Designing a minibinder against DprA

One arginine on a helix of DNA-processing protein DprA offers a binder two kinds of contact: a charged tip for a salt bridge and a long stem to pack against. Our starting design, an 82-residue minibinder, uses both.

The target sequence is: MDIPLLRPKVSVVGTRKPTEAGIQETQAIVSMLVDENVTVVSGLAMGIDTIAHRTTITQGGLTVAVLGTPLNMQYPKSNYNLQNEIAAGHLLVSQFPTGYPINKGNFVRRNRTMALISNATVIVEAGEGSGTIHQGWEALRLGRPLFVCRPAAEARPAWLKEMVQYGARILTDYQDILNEIPLGIKLVDIFVEPAS

The starting binder is: MRYLQFEFNGSDDDDEGVLYAIQRIDSDEEYEEALRALLELVLEFLEEYGISSPEITLTADDGETETYSFTRDELKEFLAEN

Predicted structure:
């Protein structure tokens, strides 16, 4: 069995209401990450988070869902089956004990946890005041790579201009993500594998 | 074969420094690797939140729990040696 935490980890996060461009961008980025044995981290929210998890699972990769609720609580309702699937074959993470009350601040704190466990963070699509933007700032505070995709960057939002001053990068080549995370040396480059 | 169910509690704030994880484990070797990976994550949380004396609870397949207490320095030394 593969262990999600033993691989490099990249958060893929964004709006709960993605455009078609955001959906396609998420699928492309996640497909590349899975091909490179990178664990996909997201928050089990609707929208980009759901697409990131689903694409990962469908392509045989590993994912981590970081919850804003206790492990035994299903939220949002639309992701009940997805949460069970991640629990069964992947990893659920929560900083909230059983019986802890739900409040909006928990989801902000969850975003800090996602940034903390990830080697890099990718914001695919986000609006003003989004909790996804907060996770981006946590990644920068931790000195970890932050990438912002074209669907989020096209409107040239003020938050992106500020983030770029602090080291955020607009993603133009997906390979740039891989260059910023710890990947192992592949022995194929050193030794030719015999075809016996 | 096993589920690795993991909980740690911070000493400073009920709202911070608590982490719960659940992962299915199919062998003893995978269990040890998964536990080490979770403990490395725990160390990052202890350092980020300034927690010096966490409590970790592991849940066995039969639902029995065992709780371990250690310091951040003890965990750091354990991970460096193993």
């Amino acid at each position: 069995m593969d262990i999600p935490l033993l691989r490099p980890k990249v958060s893929v996060v964004g709006t709960r209401k993605p455009t078609e461009a955001g959906i396609q961008e998420t699928q492309a980025i996640v497909s590349m990450l899975v091909d490179e044995n990178v664990t996909v981290v997201s928050g089990l929210a609707m929208g980009i988070d759901t697409i990131a998890h689903r694409t990962t699972i469908t392509q045989g990769g590993l994912t981590v869902a970081v919850l804003g609720t206790p492990l035994n609580m299903q939220y949002p309702k639309s992701n009940y089956n997805l949460q069970n699937e991640i629990a069964a074959g992947h990893l659920l993470v929560s900083q909230f004990p059983t019986g802890y009350p739900i409040n909006k601040g928990n989801f902000v704190r969850r975003n800090r946890t996602m940034a903390l466990i990830s080697n890099a963070t990718v914001i695919v699509e986000a609006g003003e005041g989004s909790g996804t933007i907060h996770q981006g700032w946590e990644a920068l505070r931790l000195g970890r790579p932050l990438f912002v995709c074209r669907p989020a960057a096209e409107a040239r939002p003020a938050w992106l201009k500020e983030m770029v001053q602090y080291g955020a990068r607009i993603l133009t080549d997906y390979q740039d993500i891989l260059n910023e995370i710890p990947l192992g040396i592949k022995l194929v480059d050193i030794f030719v594998e015999p075809a016996s | 074969m096993r589920y690795l169910q993991f909980e740690f509690n911070g000493s400073d704030d009920d709202d911070e420094g608590v982490l719960y994880a659940i992962q299915r484990i199919d062998s003893d070797e995978e269990y040890e690797e998964a536990l080490r990976a979770l403990l490395e994550l725990v160390l990052e949380f202890l350092e980020e939140y300034g927690i010096s004396s966490p409590e970790i609870t592991l849940t066995a397949d039969d639902g029995e729990t065992e709780t371990y207490s250690f310091t951040r320095d003890e965990l750091k030394e354990f991970l460096a040696e193993n």

All structures and outcomes here are computed rather than measured, with binding predicted from how a model scores the interface.

That arginine is the target's R112, and it meets E48 and Y49 at the end of the binder's first helix. Earlier turns of this helix lie against the target's I3, L5, L6, L116 and I117. The binder's second strand runs beside a target strand, with backbone hydrogen bonds from binder Y20 to target S94 and from binder I22 to target L92. Each variant is made from the best design so far and compared with it.

What does E44→L do in the binder's first helix? It is predicted to stabilize the complex, and it is kept. The glutamate forms a salt bridge with the target's R144, while the leucine packs against the target's F191. Binder V18 also loses its packing with target Q95. An exposed salt bridge competes with water, so a nonpolar contact may be worth more here.

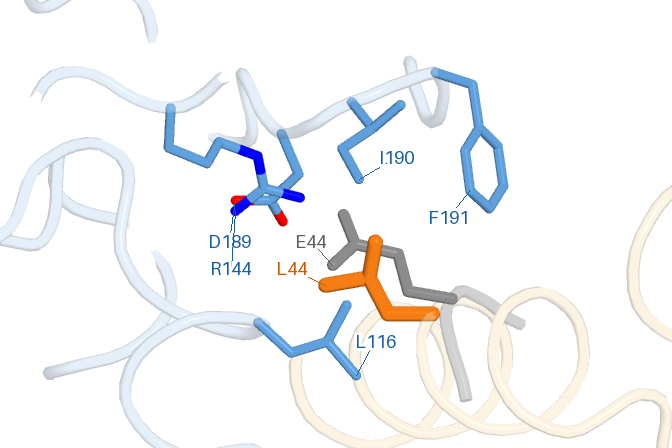
E44→L near target L116, R144 and F191, with the old side chain in gray, the new one in orange and target residues in blue. The close-ups each come from a single predicted structure, whose polar contacts are dashed; the discussion ignores those that don't recur across predictions.

How do A37→I, F45→W and E47→R fare together in the same helix? They are far inferior by the score and are dropped. Beforehand, binder A37 sits against target L5 and L6, binder F45 against target Q95, T113 and L116, and binder E47 just reaches target F191. The variant cannot be placed reliably on the target, so its contacts are unknown. Enlarging two packed side chains may crowd the interface.

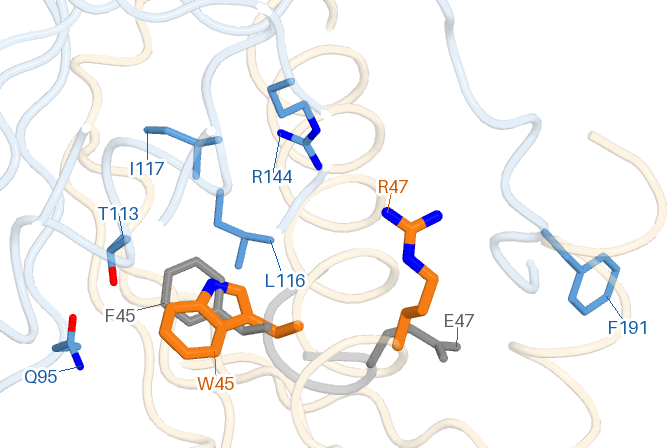
F45→W and E47→R, with target Q95, T113, L116 and F191.

What about A37→I with two other helix mutations, E40→I and L43→V? This set is predicted to destabilize the complex greatly, so it is discarded. In the best design so far, binder E40 grazes target L187 and binder L43 rests on target F191. Again the variant has no trustworthy bound position. The shared A37→I suggests there is little room beside target L5 and L6, but it is never tested alone.

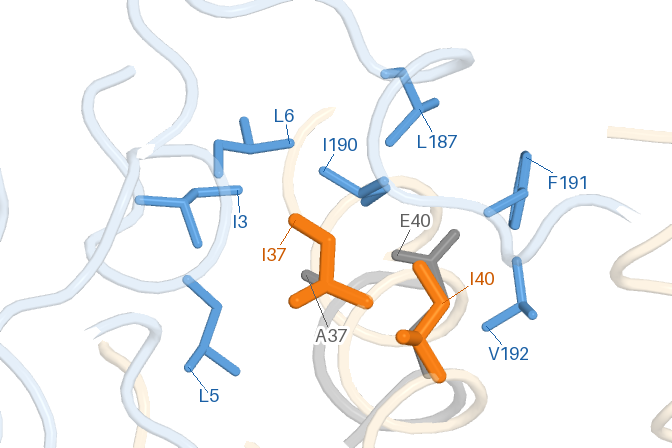
A37→I and E40→I, with target L5, L6, L187 and F191.

What happens when L44→D returns an acid to the helix? The variant is inferior by the score, and leucine stays. Packing against target F191 gives way to a faint touch on target L116, and binder F45 leaves target Q95, although binder I22 gains packing and a backbone hydrogen bond with target L92. A short, charged side chain probably suits these nonpolar neighbors poorly.

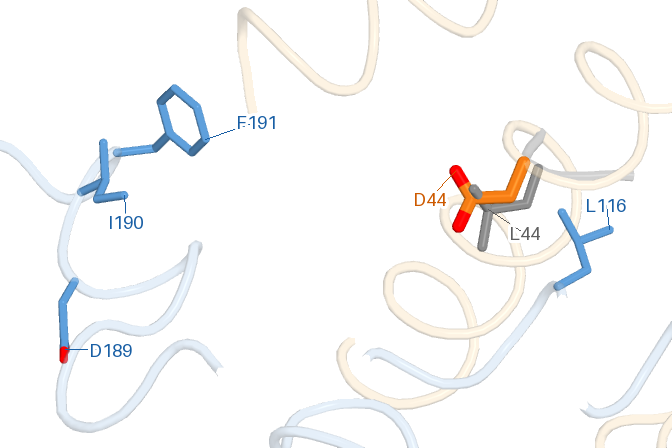
L44→D, with target L116, D189, I190 and F191.

Does Q23→E, on the binder's second strand, make a difference? The score is essentially unchanged, and glutamine is retained. Its hydrogen bond to the backbone of target D2 is replaced by a glancing contact with target H90, which suggests that this bond contributes little.

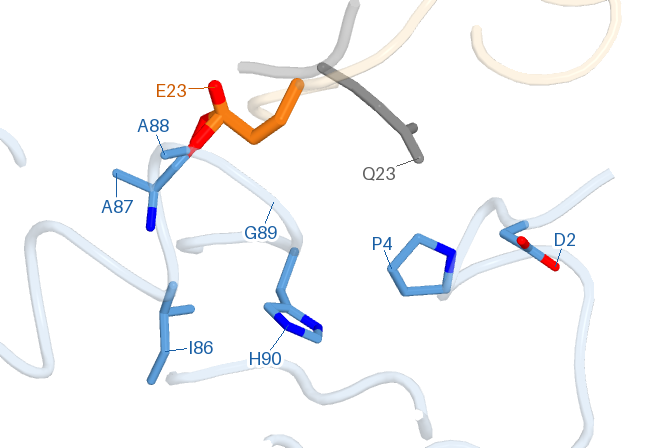
Q23→E, with target D2, P4 and H90.

How does L44→I compare in the helix? The two designs are about level by the score, so leucine remains. Isoleucine packs against target L116 where leucine uses target F191. Alongside the results for glutamate and aspartate, this implies that being nonpolar matters more at this position than the exact shape or partner.

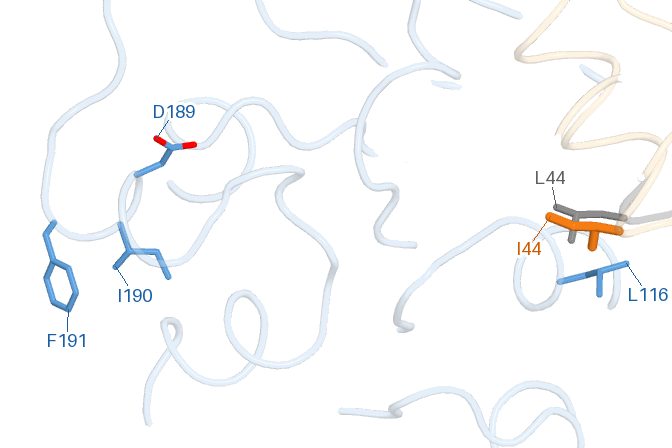
L44→I, with target L116, I190 and F191.

And L19→V, on the second strand? Predicted stability hardly moves, and the mutation is not adopted. Leucine packs against target V93, whereas the shorter valine only brushes target V93, S94 and Q95. Binder A34 and L38 also lose their packing with target I3 and L5. The contacts do not explain why these losses cost so little.

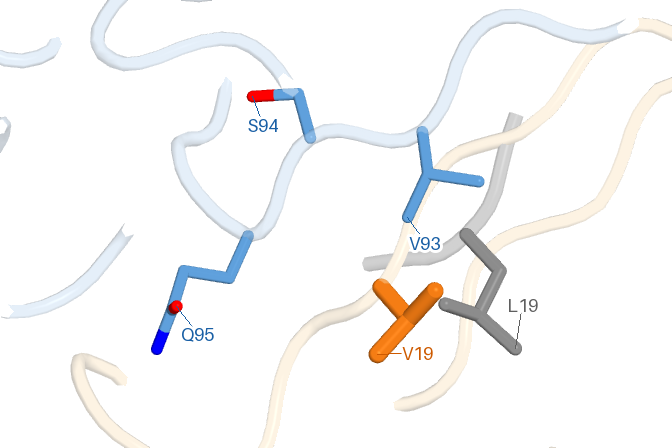
L19→V beside target V93, S94 and Q95, with the old binder laid onto the new pose.

What comes of pairing G10→A, in a loop, with I22→L, on the second strand? The pair is superior by the score, and both are carried forward. Binder position 10 has no lasting contact with the target in either form. Binder I22 only skims target A87 and H90 at this stage, while the new leucine makes a backbone hydrogen bond with target L92.

Elsewhere, binder Y20 gains packing with target S94, and binder Y49 a hydrogen bond to target R112, while binder L44 and F45 let go of target F191 and Q95. Leucine may help the two strands line up, but the mutations arrive together and neither can take the credit.

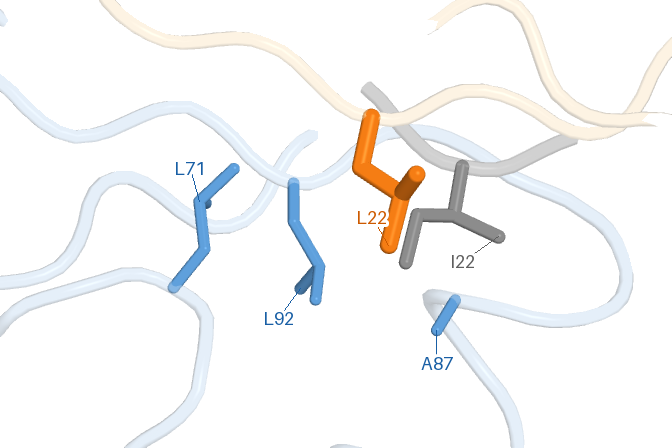
I22→L beside target L71, A87 and L92, with the old binder laid onto the new pose.

What follows from Y3→R on the first strand, L22→Y on the second and Y49→W just past the helix? The trio is predicted to destabilize the complex and is set aside. Binder position 3 loses its light touch on target A87 and A88. The new Y22 keeps the backbone bond to target L92 and adds packing with target A87. At binder position 49, tryptophan gives up both the hydrogen bond and the packing with target R112, and only grazes target Q95 and T113.

Binder V18, Q23 and L44 gain contacts, while binder Y20 loses target Q95. Tryptophan lacks tyrosine's hydroxyl, so losing the arginine is a plausible cause, though not an isolated one.

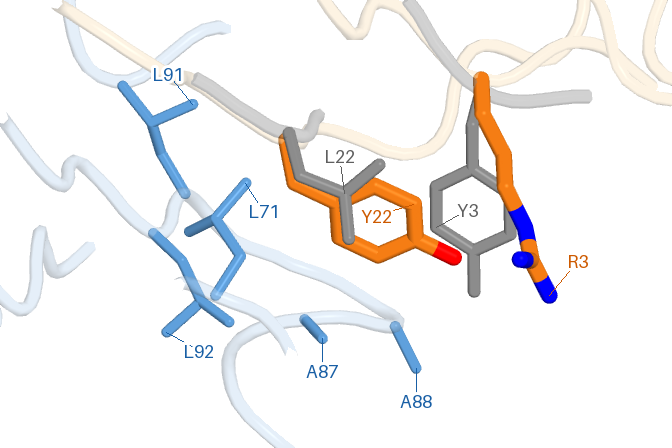
L22→Y and Y3→R, with target L71, A87, A88 and L92.

Where do L19→K and A21→D on the second strand, plus E48→D in the helix, lead? To a variant that is inferior by the score and is not kept. The binder shifts on the target. Its K19 trades leucine's packing with target V93 for a backbone bond to target S94 and a hydrogen bond to target T98. Its D21 bonds to the backbone of target L92, which alanine only brushes, and both new residues lean on target L71.

Binder D48 keeps glutamate's contacts with target L116 and R141 and adds a salt bridge and a backbone hydrogen bond with target R112. However, binder Y20 loses its packing with target L71, S94 and Q95. The strand seems to slip along its partner, and the new polar contacts may not repay the displaced tyrosine.

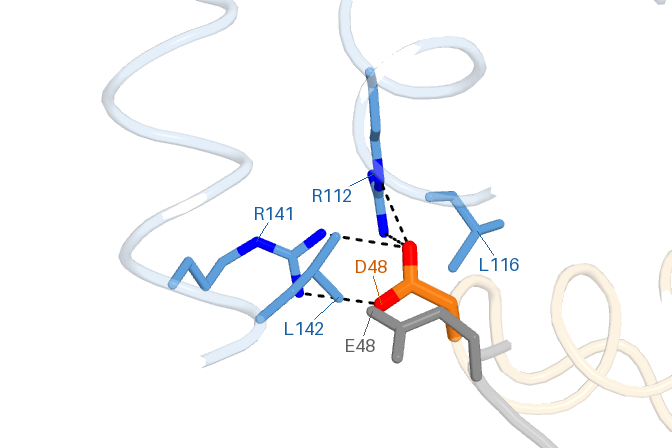
E48→D, with target R112, L116, R141 and L142.

What is the effect of L41→V in the first helix? It is predicted to stabilize the complex, making this the best design so far. Leucine reaches both L5 and I117 of the target, while valine keeps only L5. The salt bridge from binder D15 to target R109 also disappears. A smaller side chain might let the helix settle more comfortably, but the contacts alone do not account for the gain.

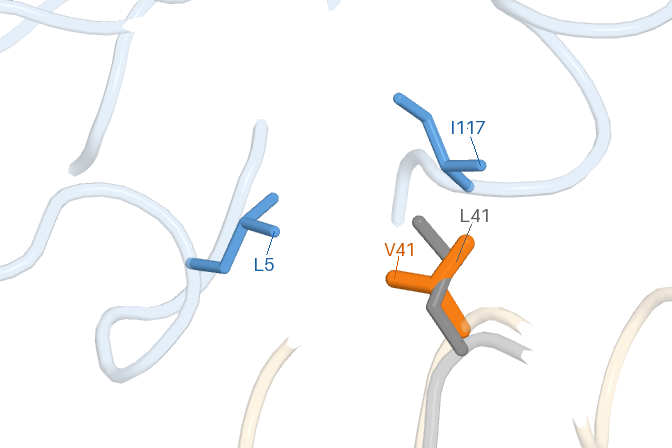
L41→V, with target L5 and I117.

Does L58→F, on the binder's third strand, matter? It proves inferior by the score, so leucine stays. Neither side chain holds a contact with the target, yet the binder shifts: its E48 gains packing with target R112 and its R24 loses target A88. The larger ring may act indirectly, through the binder's own packing.

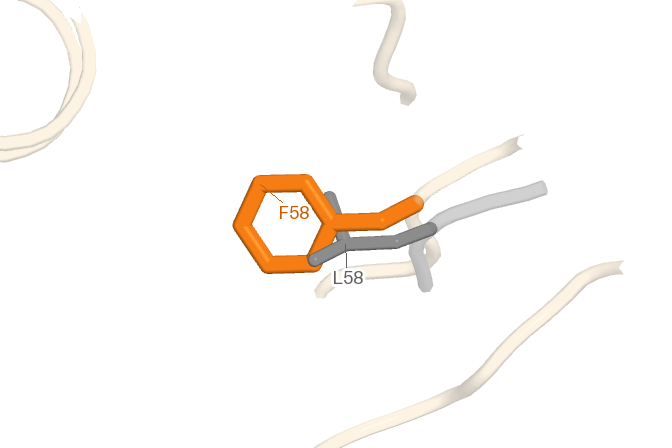
L58→F, with no target residue close enough to be drawn.

How does the second strand take V18→Y with Q23→M? The prediction is that they destabilize the complex, and the variant is dropped. Tyrosine packs against target Q95, which valine barely reaches. Methionine keeps glutamine's packing with target L91 and adds target I3, and binder D15 gains a hydrogen bond to target Y100. Against that, binder L22 loses its backbone bond to target L92, and binder R24 leaves target A88. More side-chain contact evidently does not guarantee a better prediction.

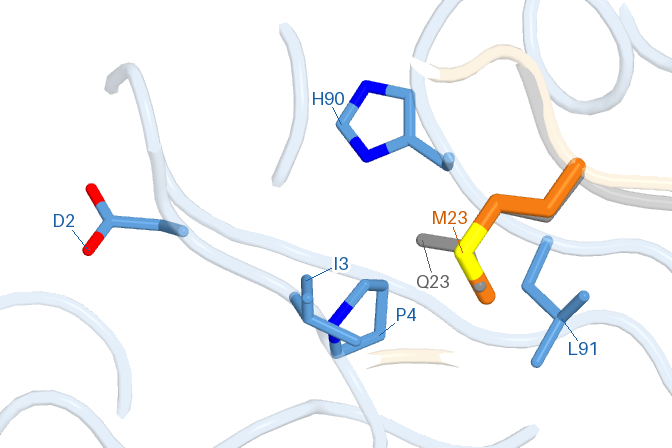
Q23→M, with target D2, I3, H90 and L91.

What if V18→Y comes instead with M1→H at the binder's N terminus and A60→I on its third strand? This combination is superior by the score, and all three are kept. Binder Y18 again packs against target Q95, while binder positions 1 and 60 have no stable target contact before or after. Binder R24 moves from the target's A88 to the target's M1.

The backbone bond between binder L22 and target L92 is lost here too, so that loss alone cannot explain the previous variant. The difference could lie in keeping binder Q23 or in indirect effects of the other two mutations.

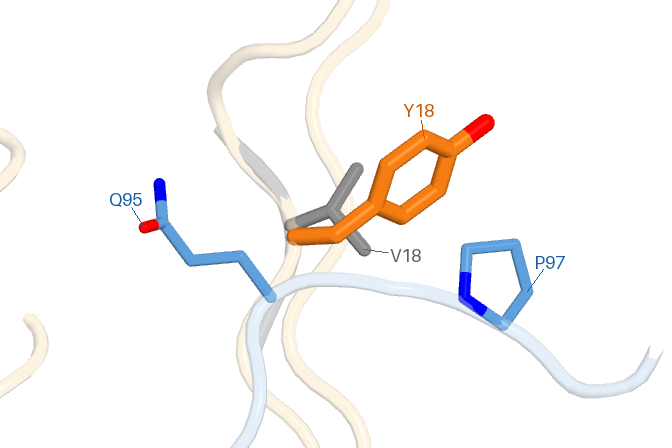
V18→Y, with target Q95 and P97.

What do Y18→M and L19→I on the second strand do alongside Y49→W in the loop? They are predicted to destabilize the complex severely, and none is adopted. Binder position 18 swaps target Q95 for P97, and position 19 goes from packing against target V93 to skimming it. Binder F45 gains target I117, while binder Q23 loses target I3. Tryptophan again forfeits both contacts with target R112, which adds to the suspicion around Y49→W without proving it.

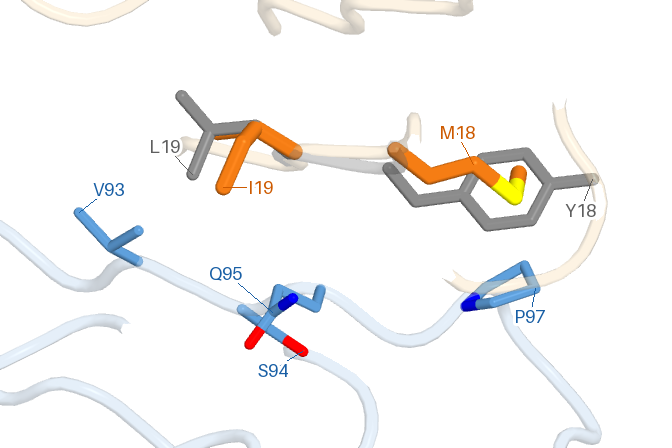
L19→I and Y18→M, with target V93, S94, Q95 and P97.

What does F45→Y, one added hydroxyl in the helix, change? The variant is far inferior by the score, and phenylalanine is retained. Both rings pack against target L116. Binder L22 regains its backbone bond to target L92, and binder D15 loses a backbone hydrogen bond with target R109. These small changes do not explain so large a drop. One possibility is that the hydroxyl is buried without a hydrogen-bonding partner.

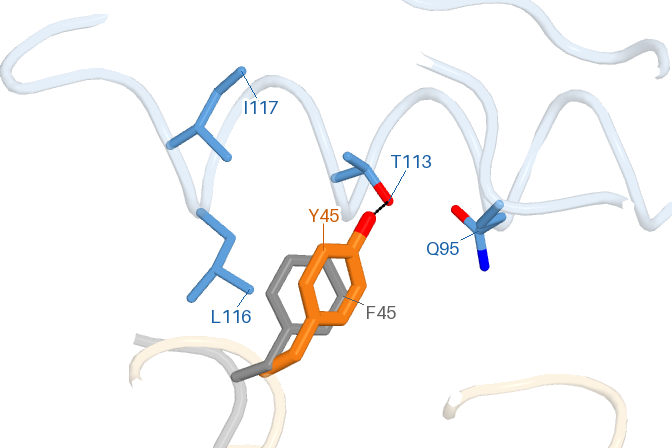
F45→Y, with target Q95, T113, L116 and I117.

The best design overall carries M1→H, G10→A, V18→Y, I22→L, L41→V, E44→L and A60→I. It is far superior to the start by the score, and its interface is predicted with confidence.

Its sequence is: HRYLQFEFNASDDDDEGYLYALQRIDSDEEYEEALRALLEVVLLFLEEYGISSPEITLTIDDGETETYSFTRDELKEFLAEN

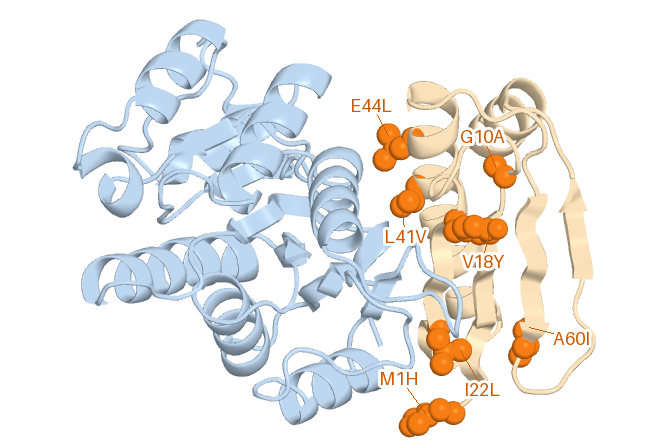
The whole final complex, with the target in pale blue, the binder in pale orange and side chains that differ from the start as orange spheres.

The predictions favor a binder that meets DprA with a strand and a helix. On the strand, binder Y20 bonds to the backbone of target S94 and packs against target L71, Q95, F96 and P97. Beside it, nonpolar L19 covers target V93 and Y18 rests on target Q95. On the helix, the binder's small A34, A37 and V41, together with L38, fit against target I3, L5 and L6. Near target L116, the predictions favor leucine or isoleucine at binder position 44 and phenylalanine at 45. Acids face the target's arginines, with binder E48 pairing with R112 and R141 and binder E16 with R112, which also takes a hydrogen bond from binder Y49.

In the binder, the predictions argue against an acid at 44, a tyrosine at 45 and a phenylalanine at 58. With less certainty, because these mutations only appear alongside others, they also discourage extra bulk at 37, tryptophan at 45 or 49, and charges at 19 and 21.